# Mutating a nanobody against a YCII-related domain

The binder covers a mixed surface on a YCII-related domain-containing protein from Pseudomonadota: short stretches of β-strand, neighboring helical residues, and several loops rich in glycine and aspartate. The binder itself is a 124-residue nanobody (VHH).

Target sequence: MNDYIILMLNDAPGGGDWDCYIAGLRQTGHFDGGSSIGDGVRLRKGDADQPAGLAVTGFLHVRAASIDDAKRYLAGNPDYEAGGSVEIRELPRG

Starting nanobody: QVQLVESGGGLVQAGDSLRLACAASGILSGLNYMGWFRQAPGKEREYIARIFWGSGSTYYADSVKGRYTISRDNAKNTAYLQMNSLKPEDTANYYCAAILLDPSVSPFSRYIYWGQGTQVTVSS

Structure prediction before any mutation:
Amino acid sequence: MNDYIILMLNDAPGGGDWDCYIAGLRQTGHFDGGSSIGDGVRLRKGDADQPAGLAVTGFLHVRAASIDDAKRYLAGNPDYEAGGSVEIRELPRG
Amino acid sequence: QVQLVESGGGLVQAGDSLRLACAASGILSGLNYMGWFRQAPGKEREYIARIFWGSGSTYYADSVKGRYTISRDNAKNTAYLQMNSLKPEDTANYYCAAILLDPSVSPFSRYIYWGQGTQVTVSS
């Protein structure tokens, strides 16, 4: 089992039944948490603060056998089902 | 618990400018961002612009990028959409939306509130 982060991007219209979706993920036994991602600030040493530039609105941490296996977690995801972009990336084990 | 009132719509000629306003009232704790959508007759609602309420970071759909500017006035709880170089294909009902987060319910709880819409008609 490998660790994956699922990133919801900011091109979804919003809304949807997140509680139902998260309850389903918890029942798999392979959901390690997540959150909505709100506003923020971008910092670089020596530079003035900038608005957050990364276009993400939430994340989920899941375990799966492969990236292809991890795609099954997108079923019922409110952002994905509404036509929003979702990105899956591996979190290397240290 | 949140009310949004759009204003500034109307009939204009191609090439003209309009400025829409969306005034928010009610309980605004947790306000994350405000955005603008539009819906032309017989089409799906199109997400066109967004502004994060704290930072002012913006997003624009490709169809309006370079012509539309979203801004906000935190003191008035109002978002603005400046629309320049209007084209007949920009004719639509324009809706304001506000997204509020409530992590006390769950870290994924999101509440979306919609305005009633304001009509923009661009004639040739």

Every structure and binding call here comes from prediction rather than measurement. Each candidate is made from, and compared with, the best design so far, called the incumbent. Mutations are always in the nanobody, and numbering is sequential along each chain rather than following an antibody scheme.

## Phe108→Asp

Phe108, in CDR3, sits against target Ile22, Gly34, Ser35 and Leu60, where helix meets strand. With aspartate there, the candidate ranks worse. Its docking is too uncertain to read, but a small charged group is probably a poor substitute for a ring on this largely nonpolar patch.

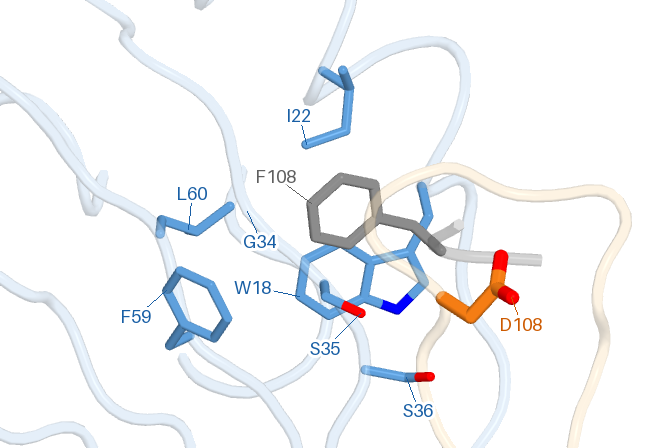
Phe108→Asp near target Ile22, Gly34, Ser35 and Leu60, with the old side chain gray, the new one orange and target residues blue. Throughout, dashed lines are the polar contacts of just the one model drawn; a bond that most other predictions lack is treated as absent in the text.

## Leu101→Tyr

CDR3 residue Leu101 only grazes target Ser36. The mutation is predicted to be neutral, so the incumbent stays. Tyrosine makes fuller contact with Ser36, which suggests there is room for a ring here but little to gain from one.

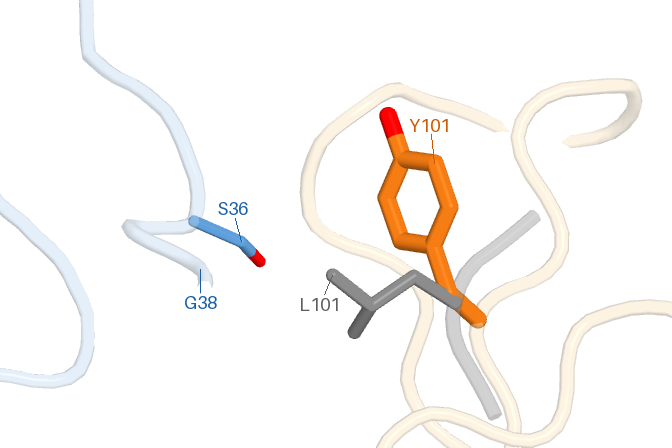
Leu101→Tyr beside target Ser36 and Gly38.

## Phe52→Leu

In CDR2, Phe52 rests against target loop residue Asp39. The leucine candidate ranks about level with the incumbent and is not kept. Its placement is unreliable, so this is only a tentative sign that an aliphatic side chain can stand in for the ring.

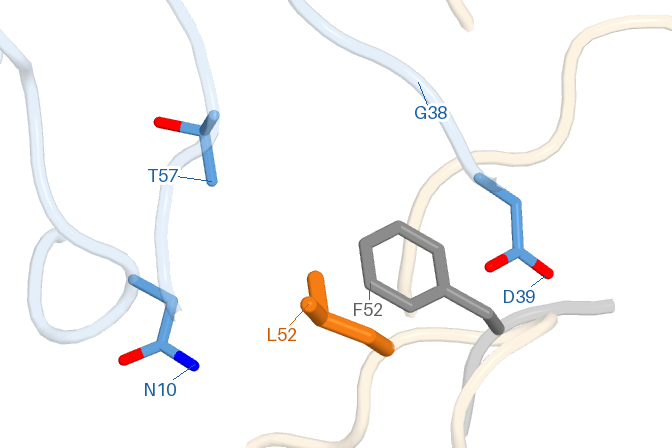
Phe52→Leu with target Asn10, Gly38, Asp39 and Thr57.

## Phe52→Pro

The same ring beside target Asp39 now gives way to proline. This is predicted to impair binding. No dependable arrangement emerges; since leucine is tolerated, proline's short reach or its constraint on the CDR2 backbone may be responsible.

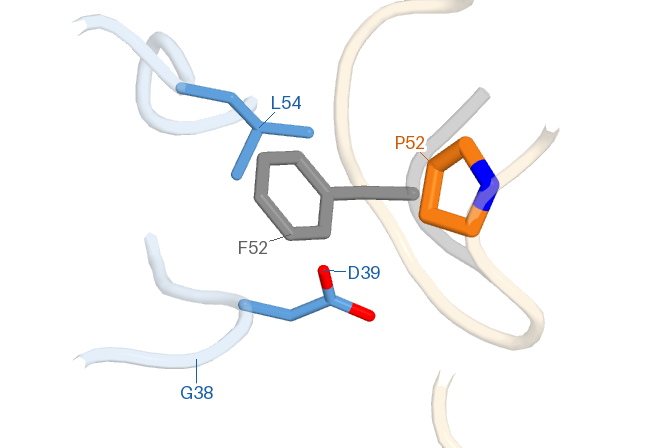
Phe52→Pro near target Gly38, Asp39 and Leu54.

## Arg110→Val and Ile112→Trp

Both positions are in CDR3. Arg110 lies against target Trp18, hydrogen-bonds to Ser36 and the Thr57 backbone, and forms a salt bridge with Asp79, while Ile112 touches target Gly15. The pair ranks worse, and the model cannot place it reliably. Valine cannot supply arginine's polar interactions and tryptophan might crowd the glycine loop, but the two effects cannot be separated.

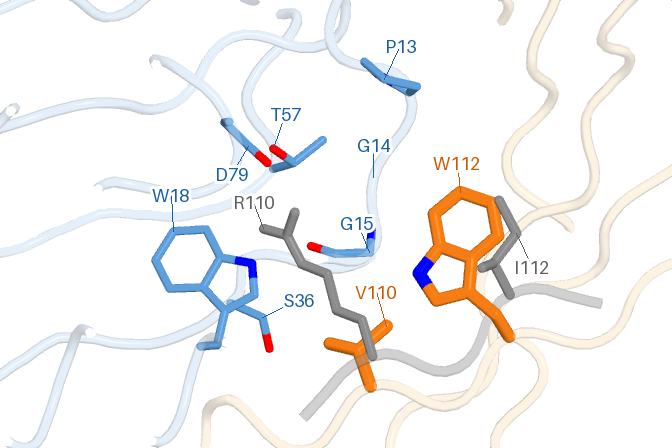
Arg110→Val and Ile112→Trp with target Gly15, Trp18, Ser36, Thr57 and Asp79.

## Phe52→Ile

Isoleucine replaces the CDR2 ring that leans on target Asp39. The predicted effect is neutral, and the incumbent keeps phenylalanine. The docking is again uncertain, but the agreement with leucine suggests that moderate hydrophobic bulk is enough in this background.

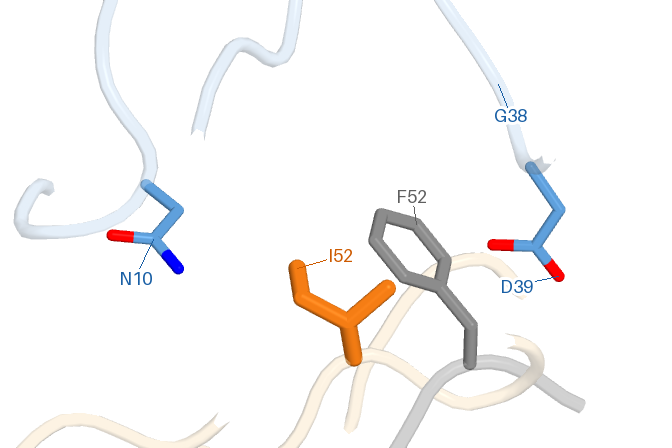
Phe52→Ile near target Asn10, Gly38 and Asp39.

## Arg110→Ile

This candidate changes only Arg110, the partner of target Trp18, Ser36, Thr57 and Asp79. The mutation is predicted to destabilize the complex. There is no trustworthy structure to inspect, but isoleucine has neither the charge to pair with Asp79 nor side-chain hydrogen-bond donors, which is the likely cost.

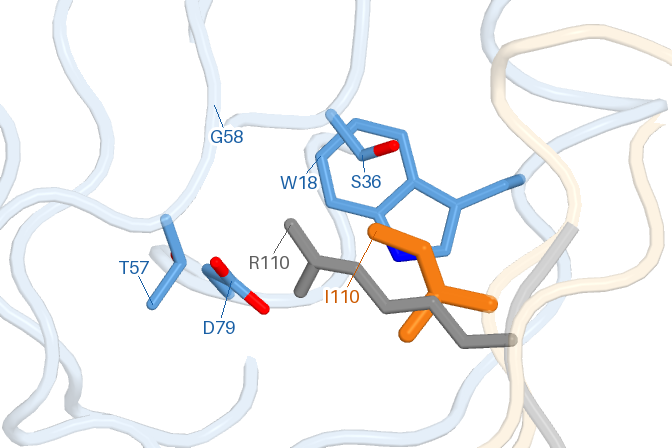
Arg110→Ile among target Trp18, Ser36, Thr57 and Asp79.

## Asn32→Leu and Arg50→His

Asn32 in CDR1 brushes target Gly38 and Asp39, and Arg50 in CDR2 contacts target Asn10. Together, the mutations are predicted to be deleterious. The resulting geometry is unresolved. Histidine may fall short of Asn10, or leucine may sit poorly beside an acidic loop, but neither is tested alone.

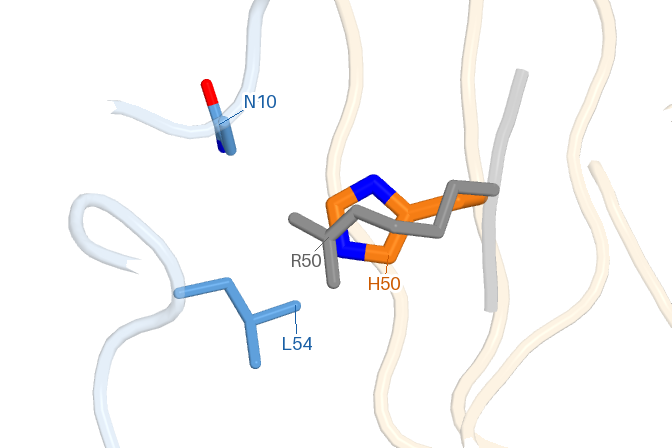
Arg50→His near target Asn10 and Leu54.

## Phe52→Val and Leu101→Val

Valine goes in at both Phe52, which meets target Asp39, and Leu101, which lightly touches target Ser36. The candidate ranks worse and yields no convincing docking. Both side chains shrink, so lost packing is plausible, though the fault could lie at either position. The starting design remains the incumbent.

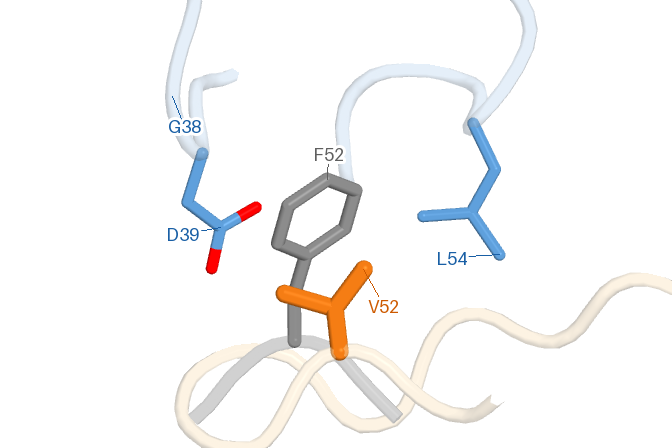
Phe52→Val with target Gly38, Asp39 and Leu54.

## Ser55→Arg

Ser55, in CDR2, hydrogen-bonds to target Asp39 through both backbone and side chain, and touches target Pro51. Arginine is predicted to improve binding greatly, and this candidate becomes the incumbent.

Arg55 keeps the backbone bond and stretches along target Asp39, Gly40 and Val41. Its neighbors adjust: binder Gly54 loses its backbone bond to Asp39, while Gly56 and Ser57 gain hydrogen bonds to that residue. Binder Tyr33 also comes into contact with target Thr57. The long side chain probably helps by covering more of the loop and settling CDR2 around the aspartate. Positive charge may suit this acidic region too, although no salt bridge is modelled.

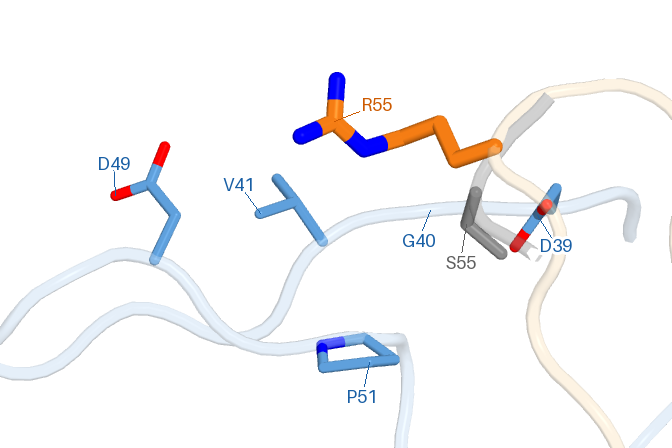
Ser55→Arg beside target Asp39, Gly40, Val41 and Pro51.

## Ser57→Arg and Ser106→Asn

Ser57 in CDR2 now hydrogen-bonds to target Asp39 and the Ala52 backbone, whereas Ser106 in CDR3 hardly reaches target Asp19. This candidate ranks far worse, with no well-defined binding mode. Ser57 is the stronger suspect because it has more to lose, but the paired change cannot establish that.

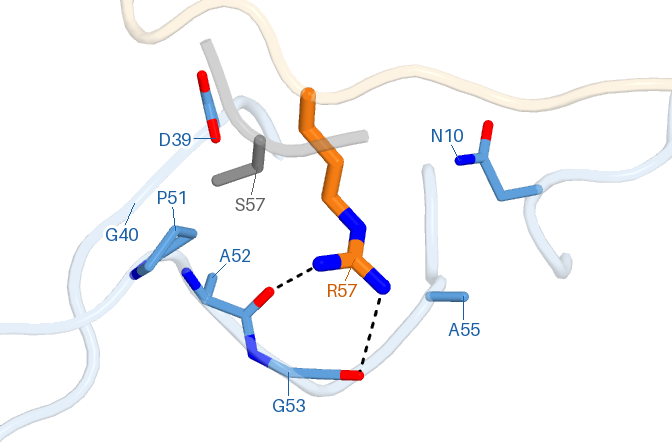
Ser57→Arg with target Asp39, Pro51, Ala52 and Gly53.

## Tyr59→Phe and Ile112→Val

Binder Tyr59, in CDR2, contacts target Asn10, Leu54 and Ala55 and hydrogen-bonds to the backbone at Ala52 and Leu54. Ile112 lies along target Pro13, Gly14 and Gly15. The pair is predicted to be beneficial, and both mutations are carried forward.

The new phenylalanine gives up the hydrogen bonds and the Asn10 contact, and lies across target Ala52, Gly53, Leu54 and Ala55. Val112 keeps only Gly15. Binder Ser57 gains packing with target Ala52, while binder Ile99 loses touch with target Gly14. A nonpolar ring may fit this small-residue loop more comfortably, but neither mutation can be credited individually.

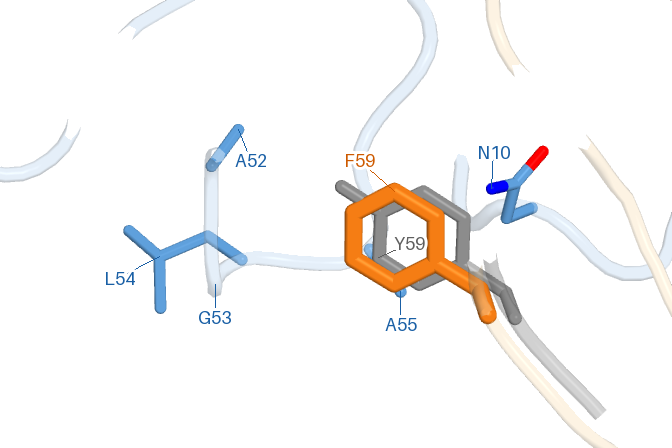
Tyr59→Phe with target Asn10, Ala52, Gly53, Leu54 and Ala55.

## Tyr33→Asp

Tyr33 in CDR1 leans on target Thr57. The aspartate candidate ranks better and takes over as incumbent. Asp33 makes no lasting contact with the target, although binder Phe59 now reaches target Asn10. The contacts do not really explain the gain; removing a bulky ring might let nearby residues settle.

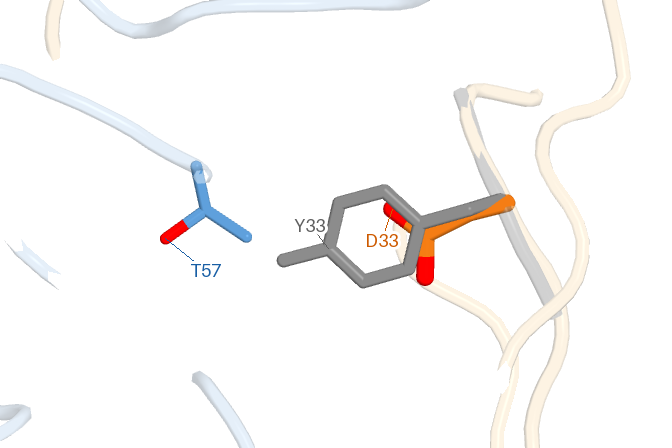
Tyr33→Asp near target Thr57.

## Ser57→Arg

Here Ser57 changes alone. In the incumbent it bonds to target Asp39 through backbone and side chain, and both touches Ala52 and bonds to its backbone. Arginine is predicted to impair binding severely, and the docking becomes uncertain. This mutation could therefore account for the earlier result with Ser106→Asn. Serine apparently bridges two target loops in a space too tight for arginine, however attractive the nearby negative charge.

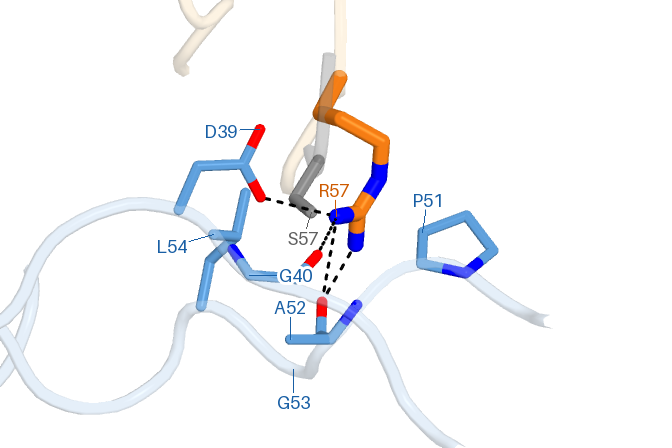
Ser57→Arg among target Asp39, Gly40, Pro51 and Ala52.

## Phe52→Tyr

Phe52 now covers target Gly38 and Asp39, and this mutation adds just a hydroxyl. The candidate ranks far worse.

Tyr52 keeps those contacts and adds hydrogen bonds to target Asn10 and the Val56 backbone. Binder Arg50 also gains a bond to Asn10, while binder Phe59 loses contact with it. The new bonds do not explain the drop. Burying the hydroxyl may cost more than they return, or it may disturb the fit around Asn10, which would be consistent with the earlier tolerance of nonpolar leucine and isoleucine.

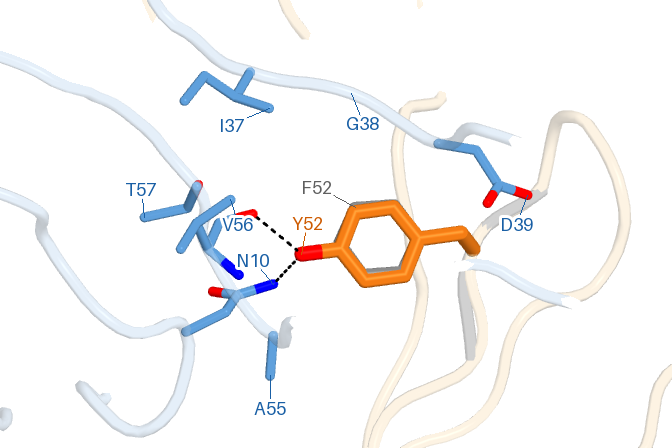
Phe52→Tyr with target Asn10, Gly38, Asp39 and Val56.

## Phe108→Val

In the incumbent, Phe108 nestles among target Trp18, Ile22, Gly34, Ser35 and Leu60. Valine is predicted to destabilize the complex strongly. It retains the other contacts but no longer reaches Leu60. Taken with the aspartate result, this suggests that the site needs a side chain large enough to fill it as well as nonpolar.

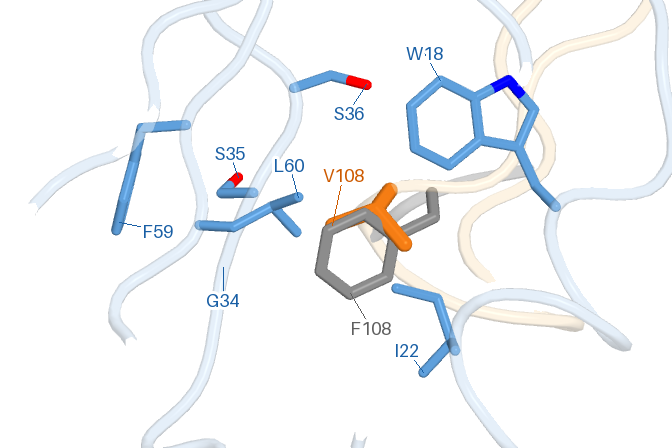
Phe108→Val among target Trp18, Ile22, Gly34, Ser35 and Leu60.

## Arg55→Ser

This reversion removes the arginine that runs along target Asp39, Gly40 and Val41. It ranks worse. Ser55 bonds to Asp39 through backbone and side chain, but the Gly40 and Val41 contacts vanish, and binder Gly56 and Ser57 lose their bonds to Asp39. That supports the idea that Arg55 helps position its CDR2 neighbors.

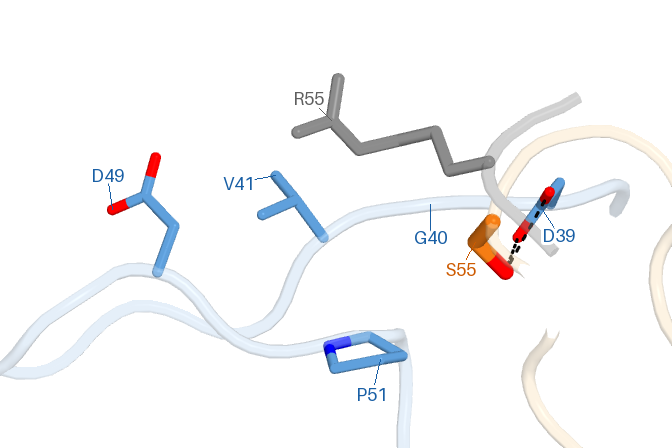
Arg55→Ser beside target Asp39, Gly40 and Val41.

## Arg110→Gly

Glycine removes the side chain that contacts target Trp18, bonds to the Thr57 backbone and pairs with Asp79. The mutation is predicted to be highly deleterious, and the incumbent stands.

Gly110 merely skims target Gly15. The losses spread through CDR3: Leu101 leaves target Ser36, Pro107 loses its backbone-to-backbone bond with Ser36, and Val112 leaves Gly15. Arg110 appears to anchor the loop, and glycine's flexibility may add to the damage.

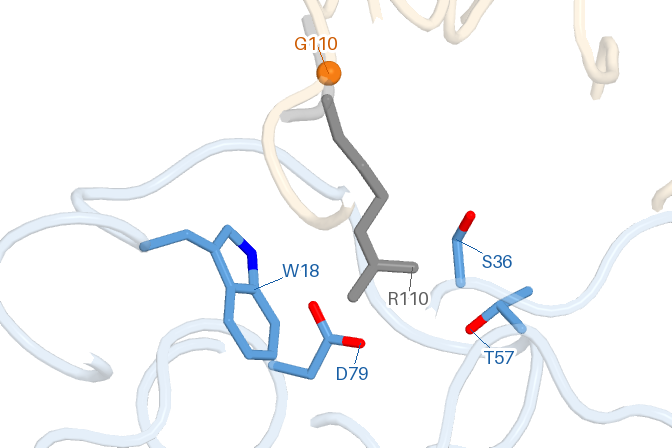
Arg110→Gly with target Trp18, Ser36, Thr57 and Asp79.

## The resulting design

The best design overall carries Tyr33→Asp, Ser55→Arg, Tyr59→Phe and Ile112→Val. It ranks far better than the start, though its predicted interface is only moderately confident.

Final nanobody: QVQLVESGGGLVQAGDSLRLACAASGILSGLNDMGWFRQAPGKEREYIARIFWGRGSTFYADSVKGRYTISRDNAKNTAYLQMNSLKPEDTANYYCAAILLDPSVSPFSRYVYWGQGTQVTVSS

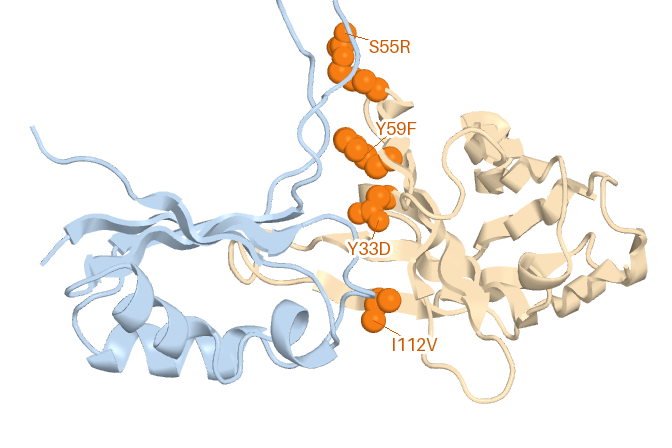
The whole final complex, with the target pale blue, the binder pale orange and the side chains that differ from the start shown as orange spheres.

## What this target wants from a binder

In CDR3, the predictions favor a large hydrophobic side chain at 108, with phenylalanine filling the patch formed by target Trp18, Ile22 and Leu60. They also favor arginine at 110, which combines packing against target Trp18 with a bond to the Thr57 backbone and a salt bridge to Asp79. Between the strand and these anchors, binder Pro107 supplies backbone hydrogen bonds to target Ser36, although it is never varied.

In CDR2, the favored arrangement centers on target Asp39: a long arginine at 55 lying along the loop, the Gly56 backbone bonding to the aspartate, and a small serine at 57 linking it to target Ala52. Position 52 is best kept nonpolar and reasonably bulky. Binder Phe59 and Val112 are favored as a pair, and Asp33 is preferred to tyrosine for reasons that remain unclear. Binder Arg50 and framework residues Phe37, Tyr47 and Trp114 cover the target loop from Asn10 to Pro13, but their individual contributions are untested.

The predictions argue against small or charged replacements at 108, removing the arginine at 110, crowding position 57, and proline or tyrosine at 52. Extra hydrogen bonds or a complementary charge appear to help only where the side chain also fits.